User: A tyrosine and a phenylalanine stand out from the strands at this site on elongation factor P from Chloroflexota. How does this 87-residue helical minibinder meet them?

Target: MDIEDIKKNMKLSIDGVPYNVVEAEFVKPGKGRAIYRLRLKNLFTNSTIDRTYHSGEKVDTANVTAQEKQFLYKEGDHYVFMSTDTFEQVSVPEDQIGDKKNWLKEGDVVTVLMLDDRAIDVTVATFVNLKVVKTEASSRTATITAQAKQAVMETGAVVDVPVFIHEGDVLKIDTRTGTYVERISTKK

Starting binder: GKRKWRKALKKQIKVYEEYLKELPKDETPPIRGLRALLELGIKALKKAKTKKQRDNPIKAIFLDLPRAPEPIRRRAKKDLEEYKKSQ

Co-folded model of the target and the binder:
Amino acid sequence: MDIEDIKKNMKLSIDGVPYNVVEAEFVKPGKGRAIYRLRLKNLFTNSTIDRTYHSGEKVDTANVTAQEKQFLYKEGDHYVFMSTDTFEQVSVPEDQIGDKKNWLKEGDVVTVLMLDDRAIDVTVATFVNLKVVKTEASSRTATITAQAKQAVMETGAVVDVPVFIHEGDVLKIDTRTGTYVERISTKK
Amino acid sequence: GKRKWRKALKKQIKVYEEYLKELPKDETPPIRGLRALLELGIKALKKAKTKKQRDNPIKAIFLDLPRAPEPIRRRAKKDLEEYKKSQ
């Protein structure tokens, strides 16, 4: 593909590494060939680099798509997701999921970034609803009023919550910060 | 005619709804996955308007049914063959 045709949000392949074009700037100096400046986000690492090209240079594209998939279950070291459209399944290694496992409940729909048939990233929902499986009773010390305590969620995540939260409550969590937002329902 | 495939589809949806009822309640992870596949597949089949929209969930369910308990696993091949004959 010619560099002149590259636009924001295109996916490029550079030395086998997929990038997203974050910015594309055309610069025409008073003398010489037109310059194309690209700001590129590495889709494996999320780091950003800048690259400069001249008119007439070529770049390769990458077959990268974002797809919605439902988390079905964990099997061994792998998280199994299913396309909500085609029903095809993909397994993602736990190492690639990382701390996002804290926010993955079976049945939840997530966004999976695919390079061809390979999952390269999983983005969890901004908000998730999780059940409290363990938490402490409120402090009994009259001179100390705890405003927060820890709760263990059904996924294993540990979240600071208000002291009125009980086991069995369903909480809305902001996955970007790992923080309690509100109680959705109480145990009954 | 056109109504034959719709009747066959309604029958197959009922077969899958029976599979759901027969799944164990204390599920291993593969059984939970099969339940989710059946639930999503049934919803998709009820909305299906094209042959691909029917074939995709049916194929996916058939490929996953070897993980099912014996009453379902034993029946699954026959049920699919009967559905295909009714097309």
């Amino acid at each position: 593909m010619d560099i002149e045709d590259i636009k924001k949000n295109m996916k490029l392949s550079i030395d086998g590494v997929p990038y997203n074009v974050v910015e594309a700037e055309f610069v025409k100096p008073g003398k010489g060939r037109a310059i194309y400046r690209l700001r590129l986000k590495n889709l494996f690492t999320n780091s950003t680099i800048d690259r400069t090209y001249h008119s007439g240079e070529k770049v390769d594209t990458a077959n990268v798509t974002a797809q919605e998939k439902q988390f079905l279950y964990k099997e061994g070291d792998h998280y199994v997701f299913m396309s909500t459209d085609t029903f095809e399944q993909v397994s993602v290694p736990e190492d690639q999921i990382g701390d996002k496992k804290n926010w993955l409940k079976e049945g939840d729909v997530v966004t999976v970034l695919m390079l061809d048939d390979r999952a390269i990233d999983v983005t969890v929902a901004t908000f998730v609803n999780l059940k409290v499986v363990k938490t402490e009773a409120s402090s009994r010390t009259a001179t100390i009023t705890a405003q927060a305590k820890q709760a263990v969620m059904e996924t294993g995540a540990v979240v600071d919550v208000p002291v009125f939260i009980h086991e069995g409550d369903v909480l809305k969590i902001d996955t970007r910060t790992g923080t309690y937002v509100e109680r959705i329902s109480t145990k009954k | 005619g056109k109504r034959k495939w719709r009747k066959a589809l309604k029958k197959q949806i009922k077969v899958y709804e029976e599979y759901l009822k027969e799944l164990p309640k204390d599920e291993t992870p593969p059984i939970r996955g099969l339940r989710a596949l059946l639930e999503l597949g049934i919803k998709a089949l009820k909305k299906a308007k094209t042959k691909k929209q029917r074939d995709n969930p049916i194929k996916a369910i058939f490929l996953d049914l070897p993980r099912a308990p014996e009453p379902i696993r034993r029946r699954a091949k026959k049920d699919l063959e009967e559905y295909k004959k009714s097309q």

Model: All structures and binding effects here are computed by a prediction model, not measured. The target's Phe87 is surrounded by the binder's Leu37 and Ala44 from helix 2, and Pro57 and Ala60 from helix 3. Binder Leu37 and Leu40 cover target Met82, with Leu40 also reaching target Gln70. The target's Tyr73 lies against binder Pro29 and hydrogen-bonds with binder Arg67. Salt bridges join the binder's Arg67 and Arg32 to the target's Glu75 and Glu106, respectively.

User: With that as the working design, does G33P reduce the binder's predicted affinity?

Model: No, it leaves it about as is. Gly33, in helix 2, only grazes target Leu72 and Tyr73, whereas proline rests against target Glu106 and the binder shifts. Binder Arg32 trades its salt bridge with Glu106 for a hydrogen bond to that residue's backbone and meets the like-charged target Lys105. Binder Arg67 loses its bond to Tyr73. The mutation is not kept.

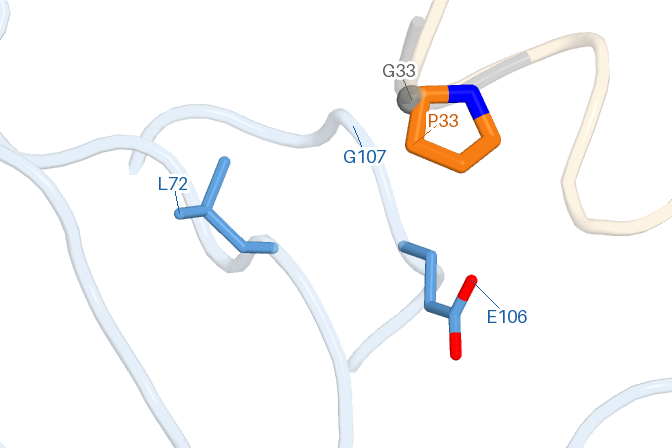
G33P, with the old binder overlaid on the new pose, the old residue in gray, the new in orange, and target Leu72, Glu106 and Gly107 in blue. Here and below, any dashes link polar atoms that lie close in one sampled model; only those that persist from model to model count as bonds in the text.

User: Is R67Y expected to hurt binding?

Model: Yes, it hurts predicted binding. Arg67, in helix 3, bonds to target Tyr73 and pairs with target Glu75, but with tyrosine there the binder cannot be reliably placed. Losing the positive charge opposite the glutamate is a plausible cause.

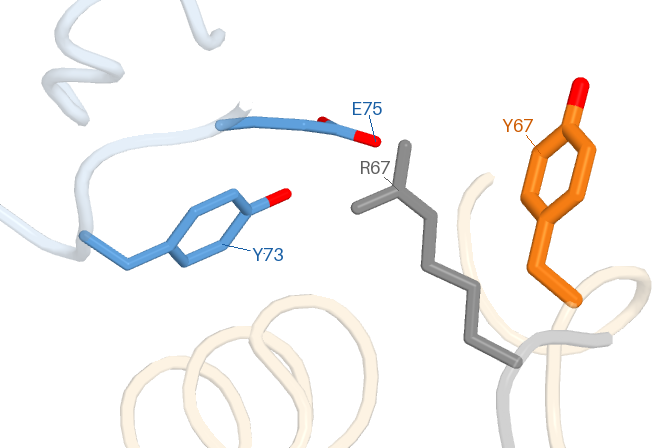
R67Y beside target Tyr73 and Glu75.

User: Assume G33D is introduced. Is binding predicted to drop?

Model: Yes, it is predicted to drop. The variant's placement is too uncertain to read contacts from. Glycine sits close to target Leu72 and Tyr73, so a carboxylate there might have to shed water with no positive partner to compensate.

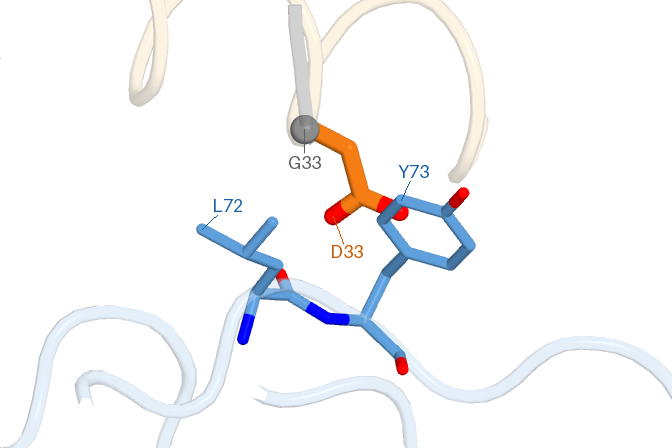
G33D overlaid on the earlier pose, with target Leu72 and Tyr73.

User: Describe the predicted binding consequence of R75K.

Model: None. Neither arginine nor lysine at this helix 4 position makes lasting contact with the target, and the charge is conserved. Binder Leu40 picks up a contact with target Phe87, but the working design stays the same.

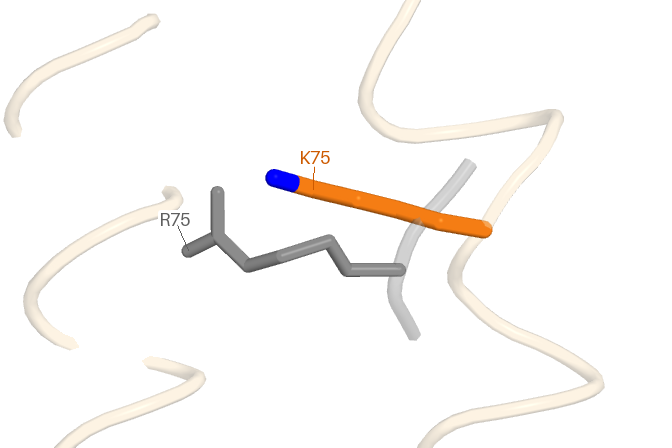
R75K, with no target residue near enough to draw.

User: Does P57I reduce the modelled affinity?

Model: No, the prediction hardly moves. Isoleucine leans on target Phe87 from helix 3, as proline does. Binder Leu40 also reaches that ring, and binder Asp64 gains hydrogen bonds to target Tyr73 and Gln89. Added contacts do not always make a better design, and Pro57 stays.

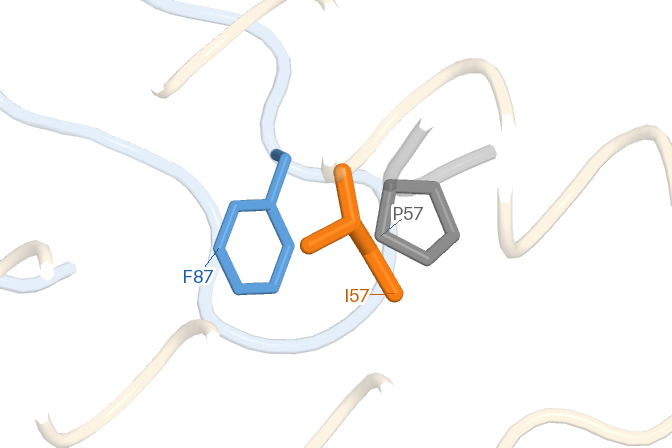
P57I next to target Phe87.

User: Does A36F hurt binding in the model?

Model: No, modelled binding is essentially unchanged. Ala36, in helix 2, skims target Leu72, while phenylalanine extends to target Gly107. Binder Leu40 meets target Phe87, and the binder's Asn56 and Asp64 hydrogen-bond to the target's Thr86 backbone and Tyr73, respectively. The ring seems tolerated but is not carried forward.

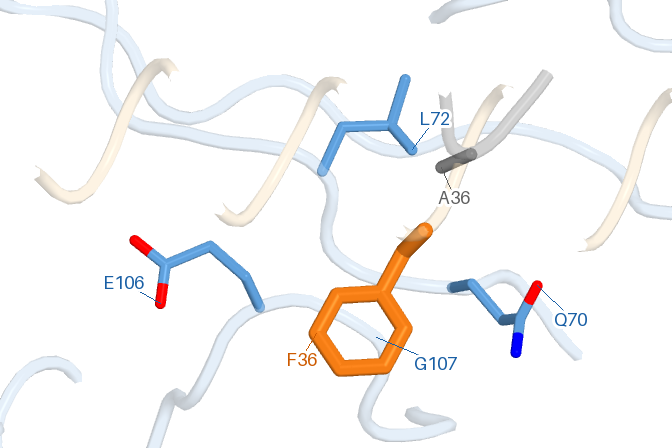
A36F among target Gln70, Leu72, Glu106 and Gly107.

User: Suppose this round brings in P30I. Is binding predicted to drop?

Model: No, it is predicted to rise sharply. Pro30, early in helix 2, only brushes target Tyr73 and Glu75, whereas isoleucine settles against the tyrosine. Binder Asp64 also bonds to Tyr73, and binder Leu40 gains contact with target Thr84 and Phe87. Similar Asp64 and Leu40 gains bring no benefit in earlier rounds, so covering the aromatic ring with a branched, nonpolar side chain is the likelier cause. P30I joins the working design.

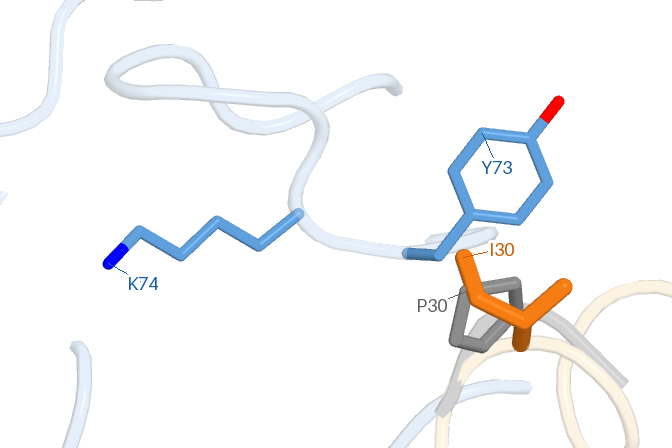
P30I with target Tyr73 and Lys74, the old binder overlaid on the new pose.

User: What is the predicted effect of adding G33A?

Model: Decline. Alanine presses on target Glu106, which glycine only grazes. The binder's Pro29, Arg32 and Ala36 gain contacts along target Lys105 to Gly107. However, binder Ile30 comes off target Tyr73, and the binder's Arg67 and Asp64 lose hydrogen bonds to target Tyr73 and Gln89, respectively. Even a methyl group appears to disturb the fit around the tyrosine.

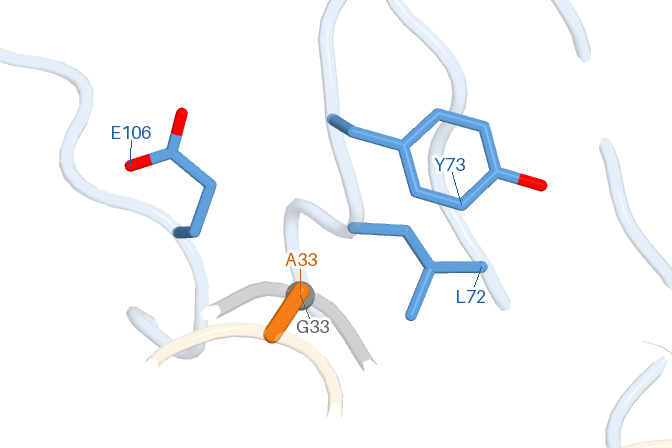
G33A facing target Leu72, Tyr73 and Glu106.

User: Does G33L reduce the computed affinity?

Model: Yes, computed affinity falls greatly. Leucine makes fuller contact with target Leu72 than glycine does, but target Tyr73 loses its contact with binder Ile30 and its bond to binder Asp64. Binder Arg32 now leans on target Lys105 in place of Glu106. Bulk here probably keeps Ile30 from seating, which could explain why proline is tolerated in a design without that isoleucine.

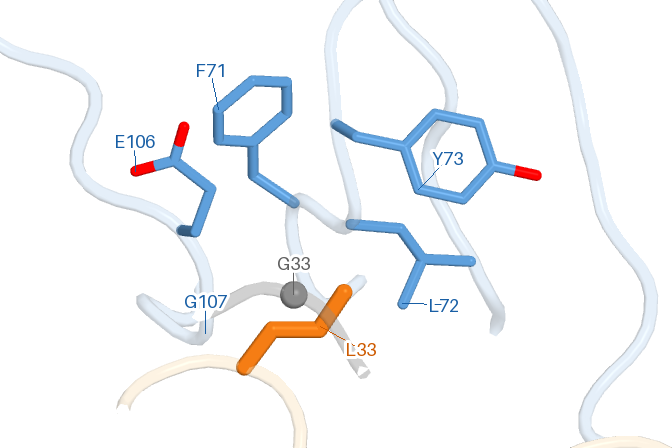
G33L amid target Phe71, Leu72, Tyr73, Glu106 and Gly107.

User: Is P29S expected to hurt binding?

Model: No, it is expected to help. In the working design, Pro29 of helix 2 has only glancing contact with target Leu72, Tyr73 and Glu106. Serine hydrogen-bonds to Glu106 and to the backbone of target Lys74. Proline cannot donate a hydrogen bond, so a small donor likely suits this polar spot better. P29S is carried forward with P30I.

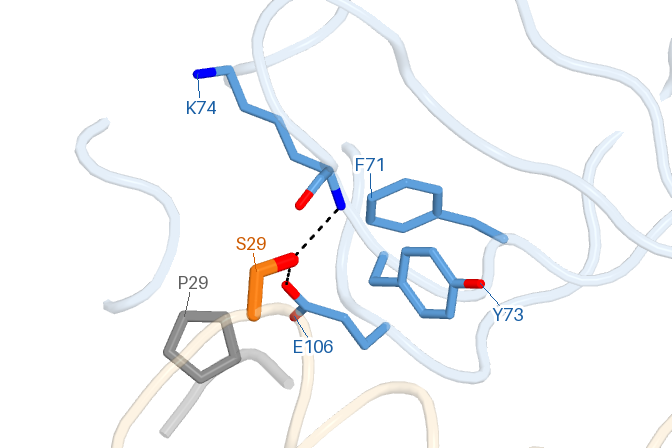
P29S near target Phe71, Tyr73, Lys74 and Glu106.

User: Assume S29L follows. Is binding predicted to drop?

Model: Yes, the predicted drop is large. Leucine lies against target Glu106, but its side chain cannot replace serine's hydrogen bonds to that residue and the target's Lys74 backbone. A new salt bridge between binder Arg32 and target Glu154 evidently does not compensate.

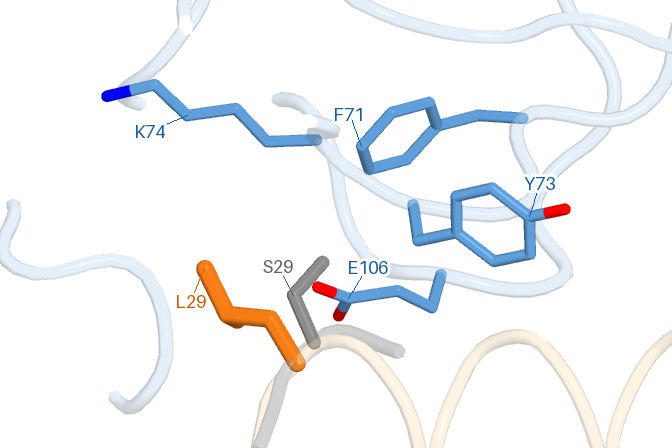
S29L near target Phe71, Tyr73, Lys74 and Glu106.

User: Give a verdict on the modelled binding consequence of L40P.

Model: Decline. Leu40 spans target Gln70, Thr84 and Phe87, while proline scarcely reaches Gln70 and Phe87. The backbone of binder Ala36 gains a hydrogen bond to Gln70, but the lost packing probably matters more. Proline may also strain the middle of helix 2.

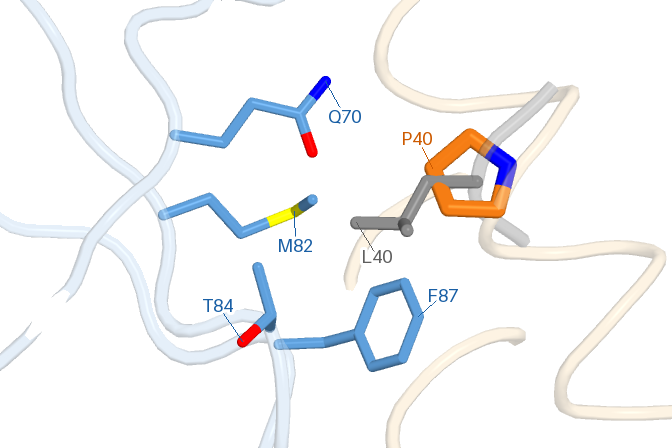
L40P opposite target Gln70, Met82, Thr84 and Phe87.

User: Does L37V reduce the predicted affinity?

Model: Yes, predicted affinity is far lower. Leu37 reaches from helix 2 to target Met82 and Phe87, whereas valine contacts target Leu72 instead. Both side chains are hydrophobic, so length and shape seem to decide the result: valine is shorter and branches closer to the backbone.

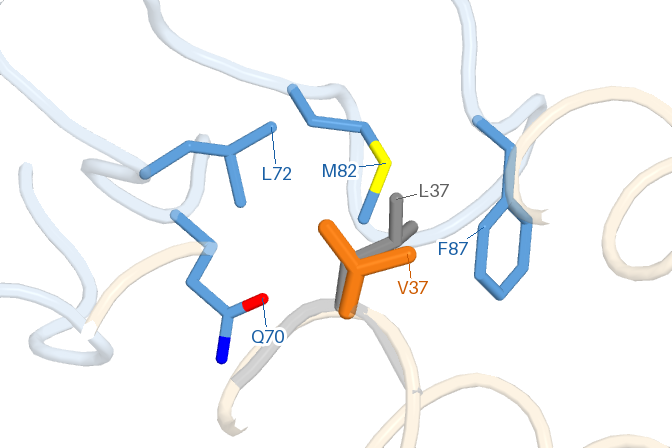
L37V with target Gln70, Leu72, Met82 and Phe87.

User: Does S29K hurt binding in the model?

Model: Yes, it hurts modelled binding badly. No dependable arrangement of the complex emerges, so lysine's contacts are unknown. Its charge might seem to suit target Glu106, but as with leucine, a long side chain probably cannot reproduce serine's close hydrogen bonding.

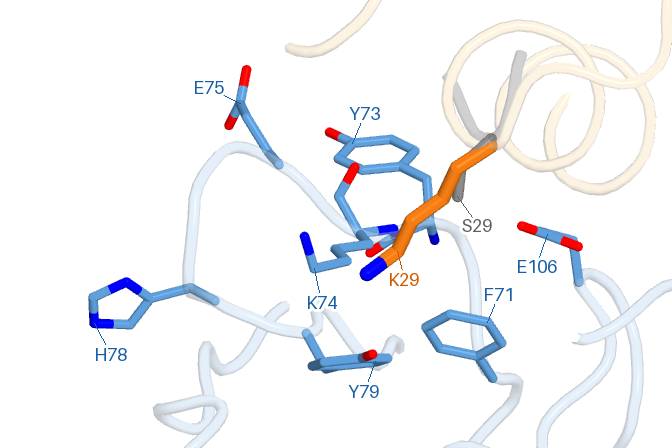
S29K overlaid on the earlier pose, with target residues including Tyr73, Lys74, Glu75 and Glu106.

User: If R32E is introduced, is binding predicted to drop?

Model: Yes, it is predicted to drop steeply. Arg32, in helix 2, lies along target Glu106 and forms a salt bridge with it. Glutamate pairs with target Lys105 instead, close to the like-charged target Glu154, and the binder shifts. Binder Ser29 loses its hydrogen bonds, and binder Ile30 leaves target Tyr73. New salt bridges from the binder's Lys52 and Arg67 to the target's Glu88 and Glu106 do not rescue it, suggesting that the original pairing helps position the helix.

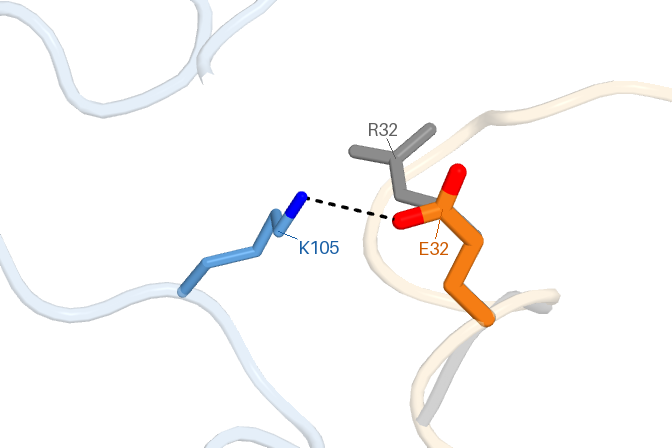
R32E with target Lys105, the old binder overlaid on the new pose.

User: What is the predicted binding consequence of L34V?

Model: Decline. Leu34 has no persistent contact with the target, and valine only brushes target Tyr73, so the contacts do not explain this. Valine's lower helix propensity could affect helix 2, but that is conjecture.

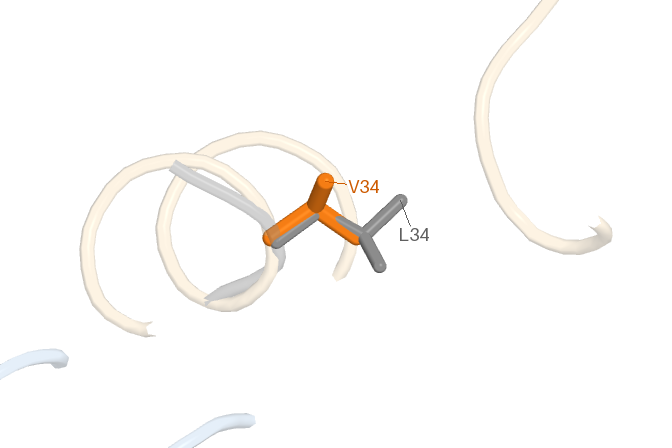
L34V, with no target residue close enough to show.

User: Does D64H reduce the expected affinity?

Model: No, expected affinity stays about level. Asp64, in helix 3, touches target Tyr73 and hydrogen-bonds to it and to target Gln89. Histidine keeps the Tyr73 interactions, gives up the Gln89 bond, and rests against target Leu72 and Gln89. The trade appears even, and Asp64 stays.

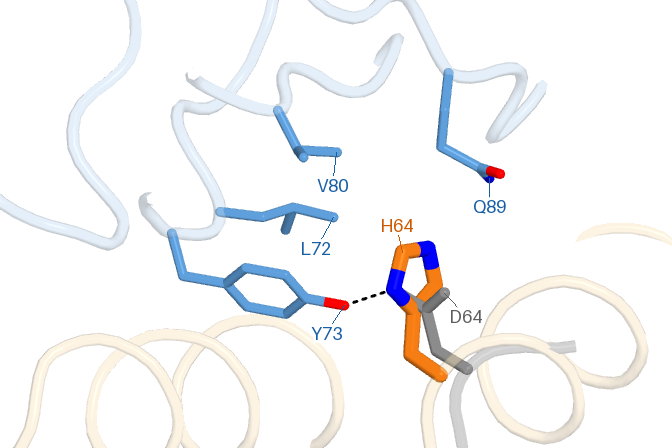
D64H beside target Leu72, Tyr73, Val80 and Gln89.

User: Which design ranks highest overall?

Model: The one carrying P29S and P30I. It is predicted to bind far better than the start, and its interface is modelled with confidence.

Final binder: GKRKWRKALKKQIKVYEEYLKELPKDETSIIRGLRALLELGIKALKKAKTKKQRDNPIKAIFLDLPRAPEPIRRRAKKDLEEYKKSQ

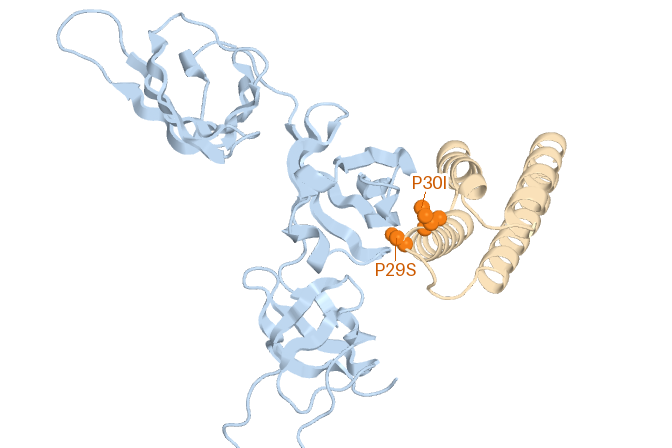
The whole final complex, with the target pale blue, the binder pale orange, and the binder's changed side chains, Ser29 and Ile30, as orange spheres.

User: What does this target want from a binder?

Model: The predictions favor nonpolar cover for the target's Tyr73 and Phe87, with matched polar groups alongside. Around Phe87, that means leucine's reach at binder positions 37 and 40, supported by binder Ala44, Pro57 and Ala60. Around Tyr73, it means a branched hydrophobic residue such as isoleucine at binder position 30, a hydrogen-bonding residue at 64, and arginine at 67, which also pairs with target Glu75. Target Glu106 is best met by a small donor such as serine at binder position 29 and a positive charge at 32.

The predictions also favor keeping binder Leu34, and Gly33 once Ile30 is present. They argue against long side chains at binder position 29, acidic ones at 32 or 33, valine at 37, proline at 40 and tyrosine at 67. The mutations tried at 36, 57, 64 and 75 make little predicted difference.